# Mutations in a nanobody designed against a Pullulanibacillus post-transcriptional regulator

The surface covered by the nanobody was largely helical, with one short loop, and mixed exposed hydrophobic side chains with charged ones. It belonged to a post-transcriptional regulator from Pullulanibacillus, of which the sequence shown may be a single domain. Nothing was tested in an assay, and all structures and effects on binding were predicted by a model.

Target sequence: MHTMDKPIVHGEWDKRLQDLKPFIESKLQEFRLLGLTHIKEKELWAFIKEKMEKEGKKQKKQEWHLYEVVGHIMSVSVNDYMNKIRLEMFQGEDLLTMTQELL

Starting nanobody: QVQLQESGGGLVQSGGSLRLSCAASRNILSLLAVGWYRQAPGNQRELVASIFIDGSIDYVDSVKGRFTISRDIAENTVYLQMNSLNPEDTAVYYCKGLLEVNGVINAYWGKGTQVTVSS

The predicted pose of the binder on its target:
Amino acid sequence: MHTMDKPIVHGEWDKRLQDLKPFIESKLQEFRLLGLTHIKEKELWAFIKEKMEKEGKKQKKQEWHLYEVVGHIMSVSVNDYMNKIRLEMFQGEDLLTMTQELL
Amino acid sequence: QVQLQESGGGLVQSGGSLRLSCAASRNILSLLAVGWYRQAPGNQRELVASIFIDGSIDYVDSVKGRFTISRDIAENTVYLQMNSLNPEDTAVYYCKGLLEVNGVINAYWGKGTQVTVSS
């Protein structure tokens, strides 16, 4: 089912993953070339989905055209990704350590 | 999920050097970042140095020029070389690693290694 104009329900982007995969792979190669040599496709795609989750919630968006999702894939930068990681290091969250101690 | 184990702490004279090691239970290139924190008695844990998946490195100002973070991919180990130590560097040093699991960034901590700098 390869209808470029058929909208995607917000949050269900994985249902069209086969249509998106060439773009995700292209972005993955870009990230690897720019220094993230061991980043996995799953990690990159999760980051892109996180950005779309936030954007869709902000705009109260319920459906996405395929070209909009491709636009988000192509616009995501290594700097955006690294800034998220730097923030996680700086803030020093201990939540998982507490959970592991309880198990 | 990852286990981190620090080693290399101990007692050292002021002006001396120590190298801390943080051994990871998995390929350290799968970690988004690895960093060193320290906690002196009565203080909050503070970030000291970080090395990120893209190879970039950050230091807190108080250790710049004295401490060097590095990694050895083949040994799955991150190091903190500490030079020109002074008593204010006395603390328990912790290794922290970030790993993405199912789209969520999780933090994992070692149990710490004591560094004591005597005058």

Residues were numbered sequentially along each chain, not by an antibody scheme. In the starting complex, the nanobody's CDR1, CDR2 and CDR3 loops surrounded the target helix carrying Met82, Ile85, Arg86 and Met89, and also reached target Leu36, His38 and Glu43. Each mutant was made from, and compared with, the best design so far, termed the reference.

## 1. L98Q

L98Q in CDR3 weakened predicted binding. Leu98 had rested against target Glu88 and Met89, whereas Gln98 kept only Met89. The nanobody shifted, picking up framework contacts with target Met89 and Phe90 and a hydrogen bond from its Glu100 to target Tyr81. These evidently did not compensate, perhaps because a polar amide suited the methionine less well than leucine.

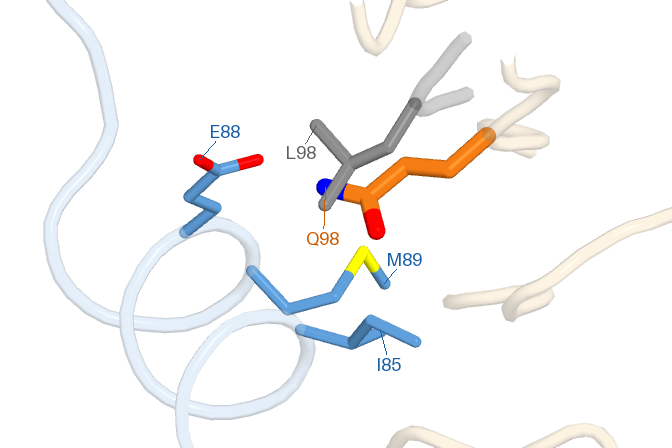
L98Q beside target Ile85, Glu88 and Met89, with the old side chain in gray, the new one in orange and target residues in blue. Each close-up shows one of several predicted models, with close polar atoms joined by dashes; the text goes by what most predictions agree on, which may be fewer bonds.

## 2. L29I, D58E and L99R

Together, L29I, D58E and L99R left predicted affinity essentially unchanged. Ile29 in CDR1 lay against target His38 as leucine had, and Glu58 in CDR2 preserved the salt bridge to target Arg86. Position 99 in CDR3 made no lasting contact as either residue. The conservative replacements apparently sufficed, although a few other contacts lapsed, including the bond from binder Ser56 to Arg86. The starting design remained the reference.

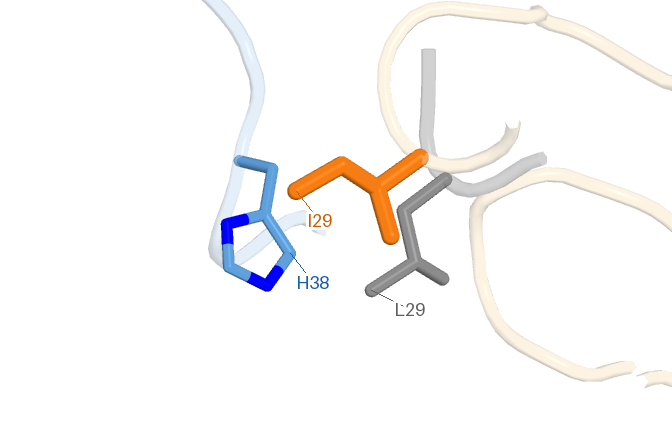
L29I next to target His38.

## 3. S56M

The CDR2 mutant S56M was a poorer predicted binder. Serine had formed a hydrogen bond with target Arg86, while methionine merely leaned against it. A hydroxyl probably served the charged guanidinium group better than a longer, nonpolar side chain.

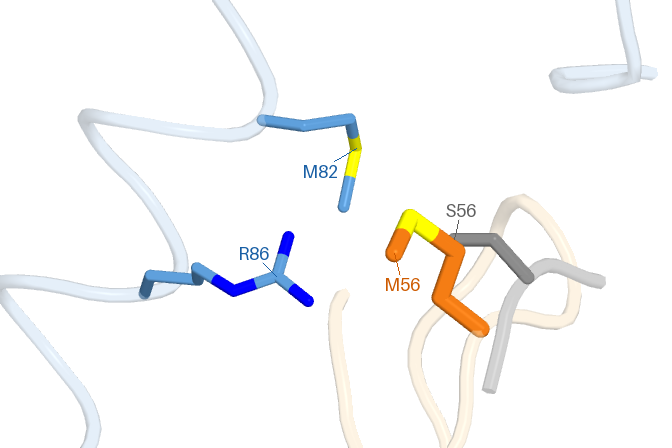
S56M with target Met82 and Arg86.

## 4. L29I, A33S and N106D

Predicted binding was about the same with L29I, A33S and N106D, which were not kept. In CDR1, Ile29 again touched target His38, and Ser33 was small enough to take alanine's place against target Met89. Neither asparagine nor aspartate at CDR3 position 106 engaged the target steadily, so the added charge probably mattered little.

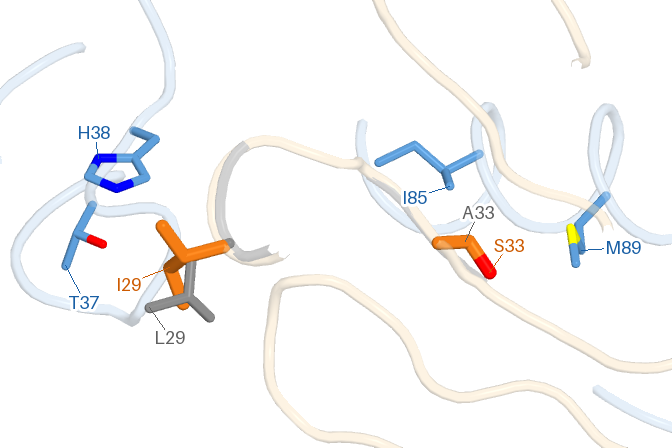
A33S and L29I near target His38, Ile85 and Met89, with the old binder superimposed on the new pose.

## 5. L32S

L32S in CDR1 raised predicted affinity, and this mutant became the reference. Leucine had contacted target Tyr81 and Ile85, but serine reached only Ile85. In CDR3, the backbone of Asn102 gained a hydrogen bond to target Glu43, while Glu100 bonded to Tyr81 and no longer lay close to the like charge of Glu43.

The benefit may have come from this CDR3 rearrangement. The Tyr81 bond alone was an unlikely cause, since it had also appeared in mutants 1, 2 and 4.

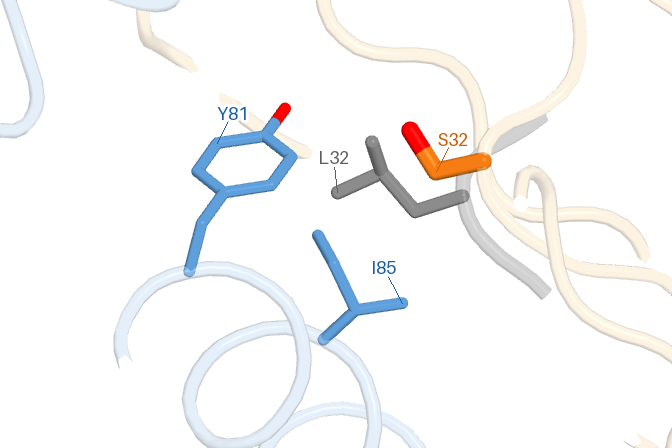
L32S facing target Tyr81 and Ile85.

## 6. S32L, D54F and E100P

The mutant carrying S32L, D54F and E100P was more likely to bind, by the model, and replaced the reference. The restored Leu32 regained target Tyr81. In CDR2, Asp54 had touched only target Met82, whereas Phe54 spread across Gly35, Leu36, Val78 and Met82, a largely nonpolar patch suited to an aromatic ring.

In CDR3, Pro100 gave up the glutamate's bond to target Tyr81 and salt bridge to Lys84, but stayed against Glu43 without bringing a negative charge. The backbone of binder Gly103 also bonded to Glu43, and binder Ser30 replaced Leu29 against target His38. No single mutation could be credited.

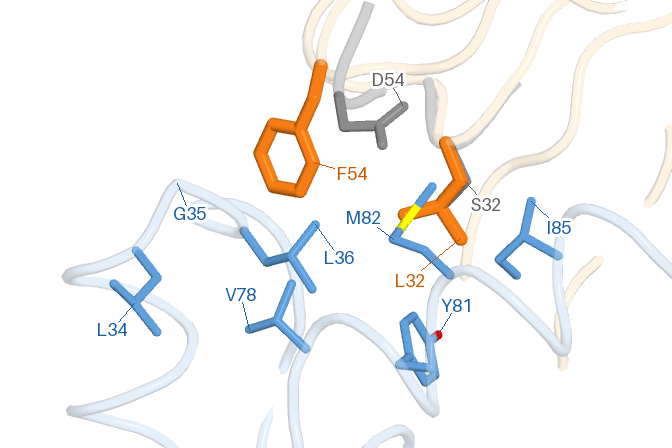
D54F and S32L among target Leu36, Val78, Tyr81, Met82 and Ile85, with the old binder superimposed on the new pose.

## 7. F52Q, I105Y and A107E

Combining F52Q, I105Y and A107E made predicted binding much weaker, and the model could not place the nanobody reliably. Phe52 in CDR2 had covered target Met82, Ile85, Arg86 and Met89. In CDR3, Ile105 had touched target Lys84 and Ile85, while Ala107 had no regular partner. Losing the central aromatic ring was a plausible cause, though the other mutations may have contributed.

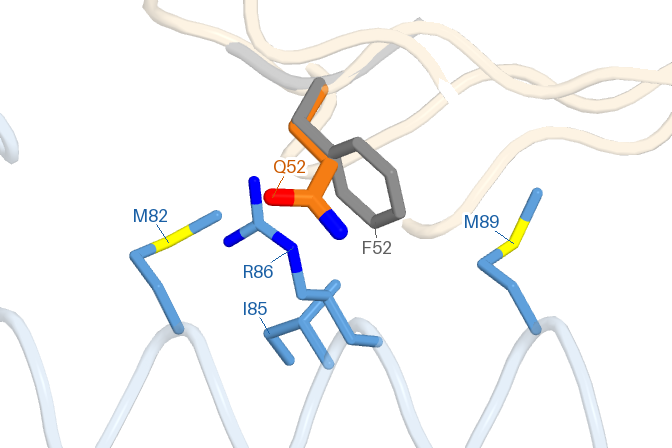
F52Q with target Met82, Ile85, Arg86 and Met89, the mutant being superimposed on the reference pose.

## 8. S30G, A33G and D58G

With S30G, A33G and D58G, predicted affinity fell sharply. The two CDR1 glycines only grazed target His38 and Met89, where serine and alanine had packed, and Gly58 could not form the salt bridge to target Arg86. The pose moved, and hydrogen bonds from binder Ser56 to Arg86 and from binder Gly103 to target Glu43 disappeared. Both lost contacts and greater loop flexibility could have been responsible.

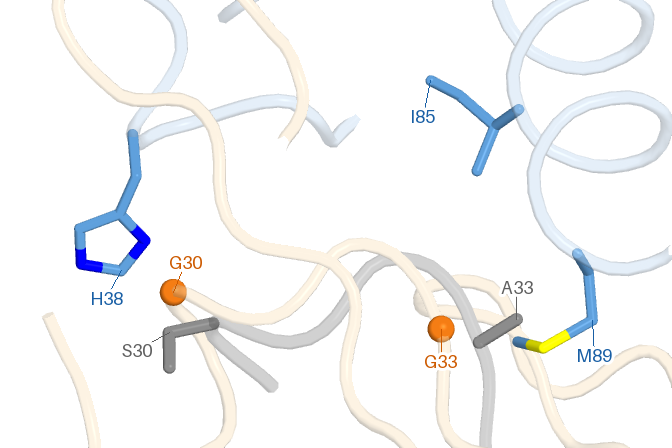
A33G and S30G near target His38, Ile85 and Met89.

## 9. F54R, V101S and N102S

F54R, V101S and N102S were together predicted to strengthen binding, and all three were carried forward. Arg54 retained the contacts with target Leu36 and Val78, gave up Gly35 and Met82, and added hydrogen bonds to Asn79 and the backbone of Leu34. Its long stem could thus cover nonpolar surface while its tip reached polar groups.

In CDR3, position 101 still had only marginal contact with target Glu43, and Ser102 kept the backbone bond to it. Arg54 was therefore the likeliest contributor, but was not tested alone.

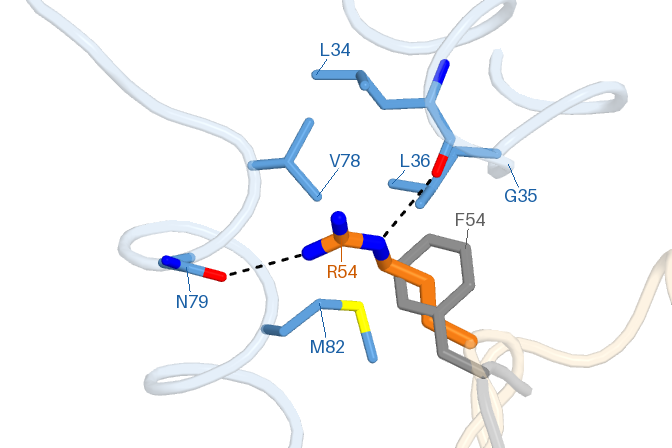
F54R among target Leu34, Leu36, Val78, Asn79 and Met82.

## 10. A33P

A33P produced a far poorer predicted binder, for which no dependable complex emerged. Ala33 had sat against target Met89 at the end of CDR1. Proline restricts the backbone and lacks an amide hydrogen, so it may have distorted a site that had accepted both alanine and serine.

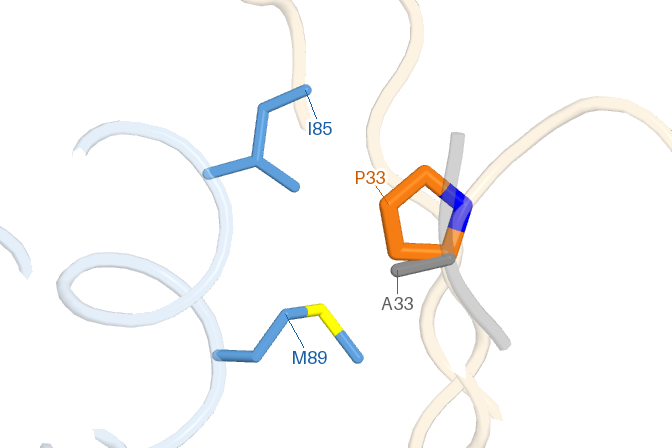
A33P beside target Ile85 and Met89.

## 11. S56T

S56T made no appreciable difference to predicted binding, and serine was retained. Threonine preserved the hydrogen bond to target Arg86. Alongside S56M, this suggested that the hydroxyl was the useful feature and that an extra methyl group was tolerated.

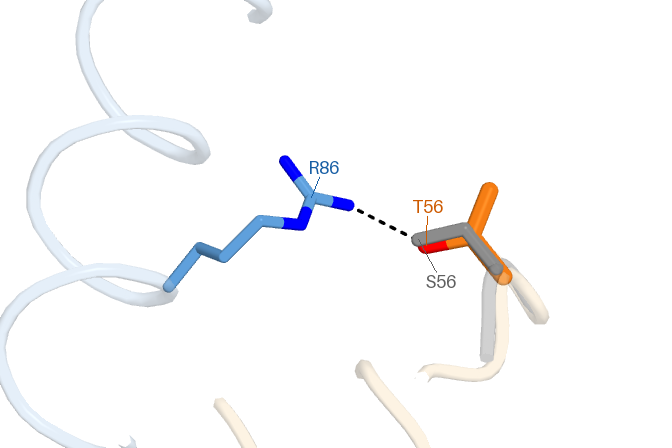
S56T next to target Arg86.

## 12. V34L, S50A and S101P

By the model, the mutant with V34L, S50A and S101P was much less likely to bind. Position 34 in CDR1 remained at the fringe of target Met89, while Ala50 in CDR2 packed against it more than serine had. Pro101 lost even its slight contact with target Glu43.

Binder Asp58 and Lys96 gained contacts, but the backbone bonds from binder Ser102 to Glu43 and from binder Leu29 to target His38 were lost, as was the packing of framework Tyr37 on Met89. A second consecutive proline may have reshaped CDR3, although the cause was not isolated.

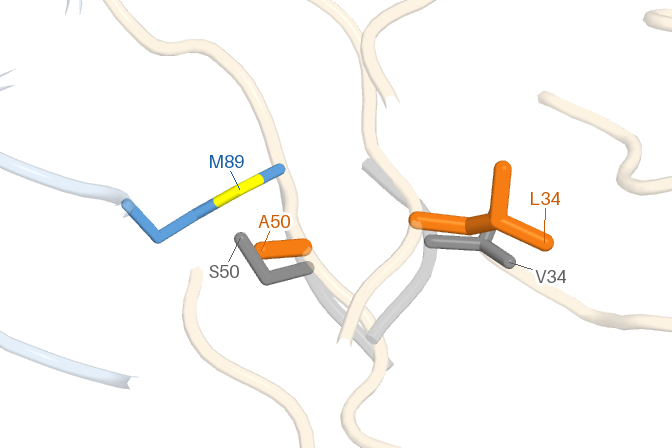
S50A and V34L near target Met89.

## 13. G35K

G35K greatly lowered predicted affinity and left the binding orientation uncertain. The nanobody's Gly35, at the base of CDR1, had only brushed target Met89. A long, charged side chain there probably crowded the space occupied by the methionine, so this slight contact may have reflected a need for room.

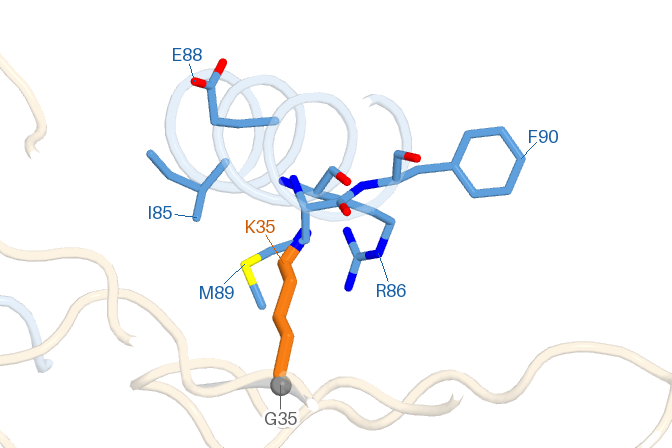
G35K with target Ile85, Glu88, Met89 and Phe90, the mutant being superimposed on the reference pose.

## 14. G103Y

Predicted binding was weaker with G103Y in CDR3. The backbone bonds from binder residues 102 and 103 to target Glu43 both vanished, and the tyrosine offered only a glancing contact with target Ala46. Binder Lys96 also lost its contact with target Met89. Glycine may have allowed a turn that pointed backbone amides toward the carboxylate.

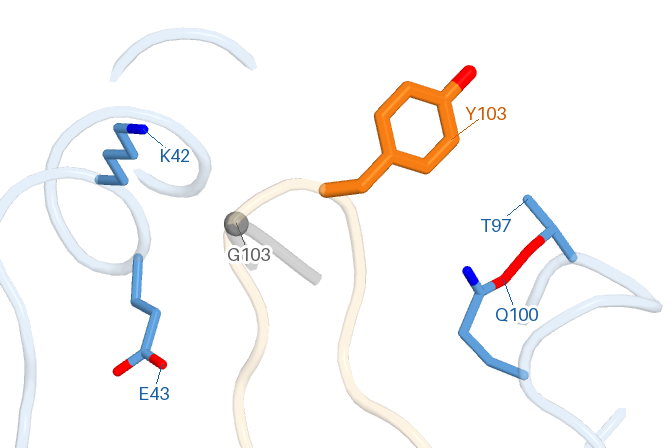
G103Y near target Lys42 and Glu43.

## 15. S30N, K96L and P100N

The combination of S30N, K96L and P100N was predicted to weaken binding severely. Ser30 in CDR1 had contacted target His38, and Lys96 and Pro100 in CDR3 had contacted target Met89 and Glu43, respectively. Without a trustworthy pose, the contacts could not show which replacement was responsible.

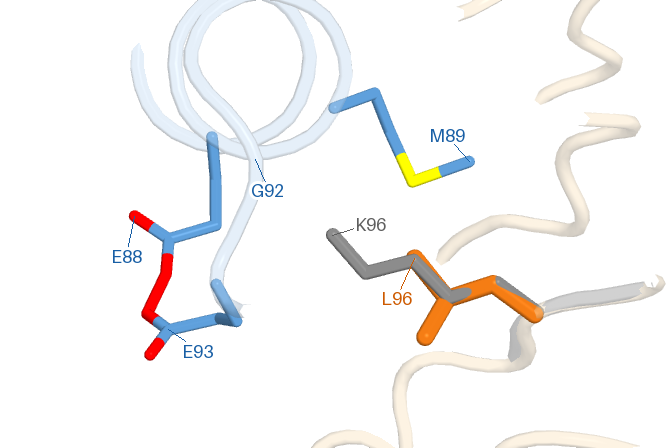
K96L with target Glu88, Met89, Gly92 and Glu93, the mutant being superimposed on the reference pose.

## 16. L29G

The CDR1 mutant L29G was a comparable predicted binder and was not adopted. Leu29 had bonded to target His38 through its backbone, whereas Gly29 scarcely reached it. Since isoleucine had also been tolerated, this peripheral position appeared to contribute little.

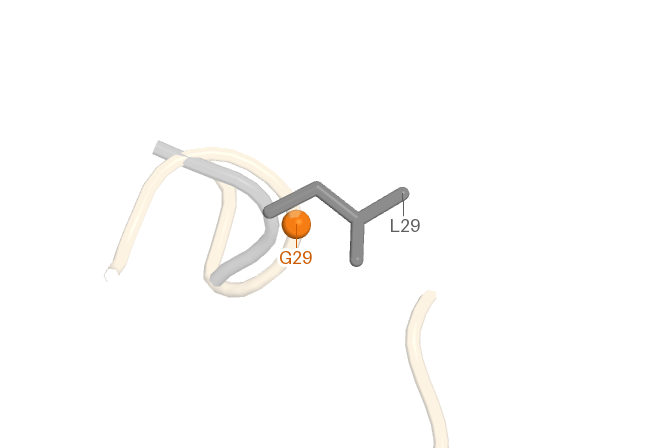
L29G, with no target residue near enough to be drawn.

## 17. I53L, L98N and S102A

I53L, L98N and S102A gave much lower predicted affinity, with no well-defined complex. Ile53 in CDR2 had covered target Leu36 and Met82. In CDR3, Leu98 had lain against target Glu88 and Met89, and the Ser102 backbone had bonded to target Glu43. A polar amide at position 98 echoed L98Q, but the three effects could not be separated.

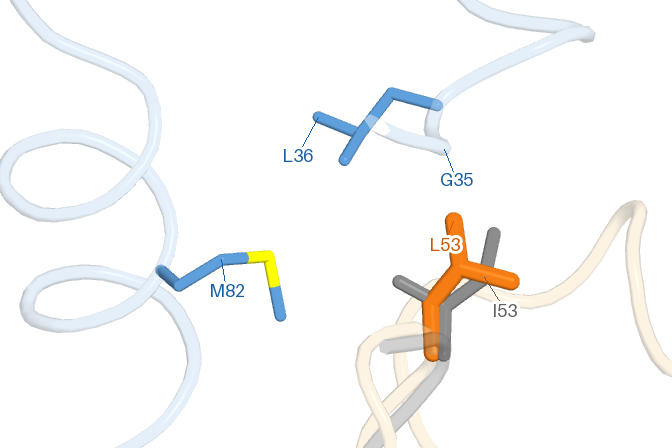
I53L with target Gly35, Leu36 and Met82, the mutant being superimposed on the reference pose.

## Final design and interface preferences

Mutant 9 was the best design overall, with a confidently modelled interface and far stronger predicted binding than the starting nanobody. Its net mutations were D54R, E100P, V101S and N102S, as L32S had been reversed.

Final sequence: QVQLQESGGGLVQSGGSLRLSCAASRNILSLLAVGWYRQAPGNQRELVASIFIRGSIDYVDSVKGRFTISRDIAENTVYLQMNSLNPEDTAVYYCKGLLPSSGVINAYWGKGTQVTVSS

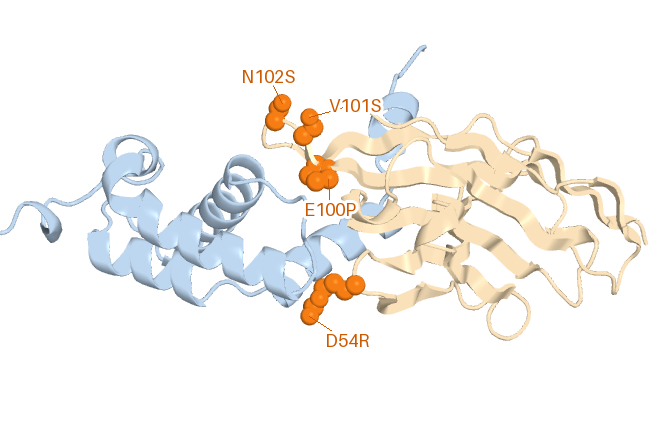
The whole final complex, with the target in pale blue, the nanobody in pale orange and side chains that differ from the start as orange spheres.

The predictions favored hydrophobic cover for target Met82, Ile85 and Met89, supplied by binder Phe52, Ile53 and Leu98. Around Met89, they favored small residues at binder positions 33 and 35, with Tyr37 and Lys96 alongside. Target Arg86 was best matched by a hydroxyl at binder position 56 and an acid at 58.

At the edges, the best predicted design used Arg54 to cover target Leu36 and Val78 while bonding to Leu34 and Asn79. It met target Glu43 with an uncharged residue at binder position 100 and the backbone of Ser102 and Gly103. Binder position 29 was permissive, and position 32 could be leucine or serine depending on context.

Single mutants argued against proline at binder position 33, lysine at 35, methionine at 56, glutamine at 98 and tyrosine at 103. Combined mutants suggested, less certainly, that the predictions also disfavored losing Phe52, stripping several contacting side chains to glycine, or adding a second proline at position 101.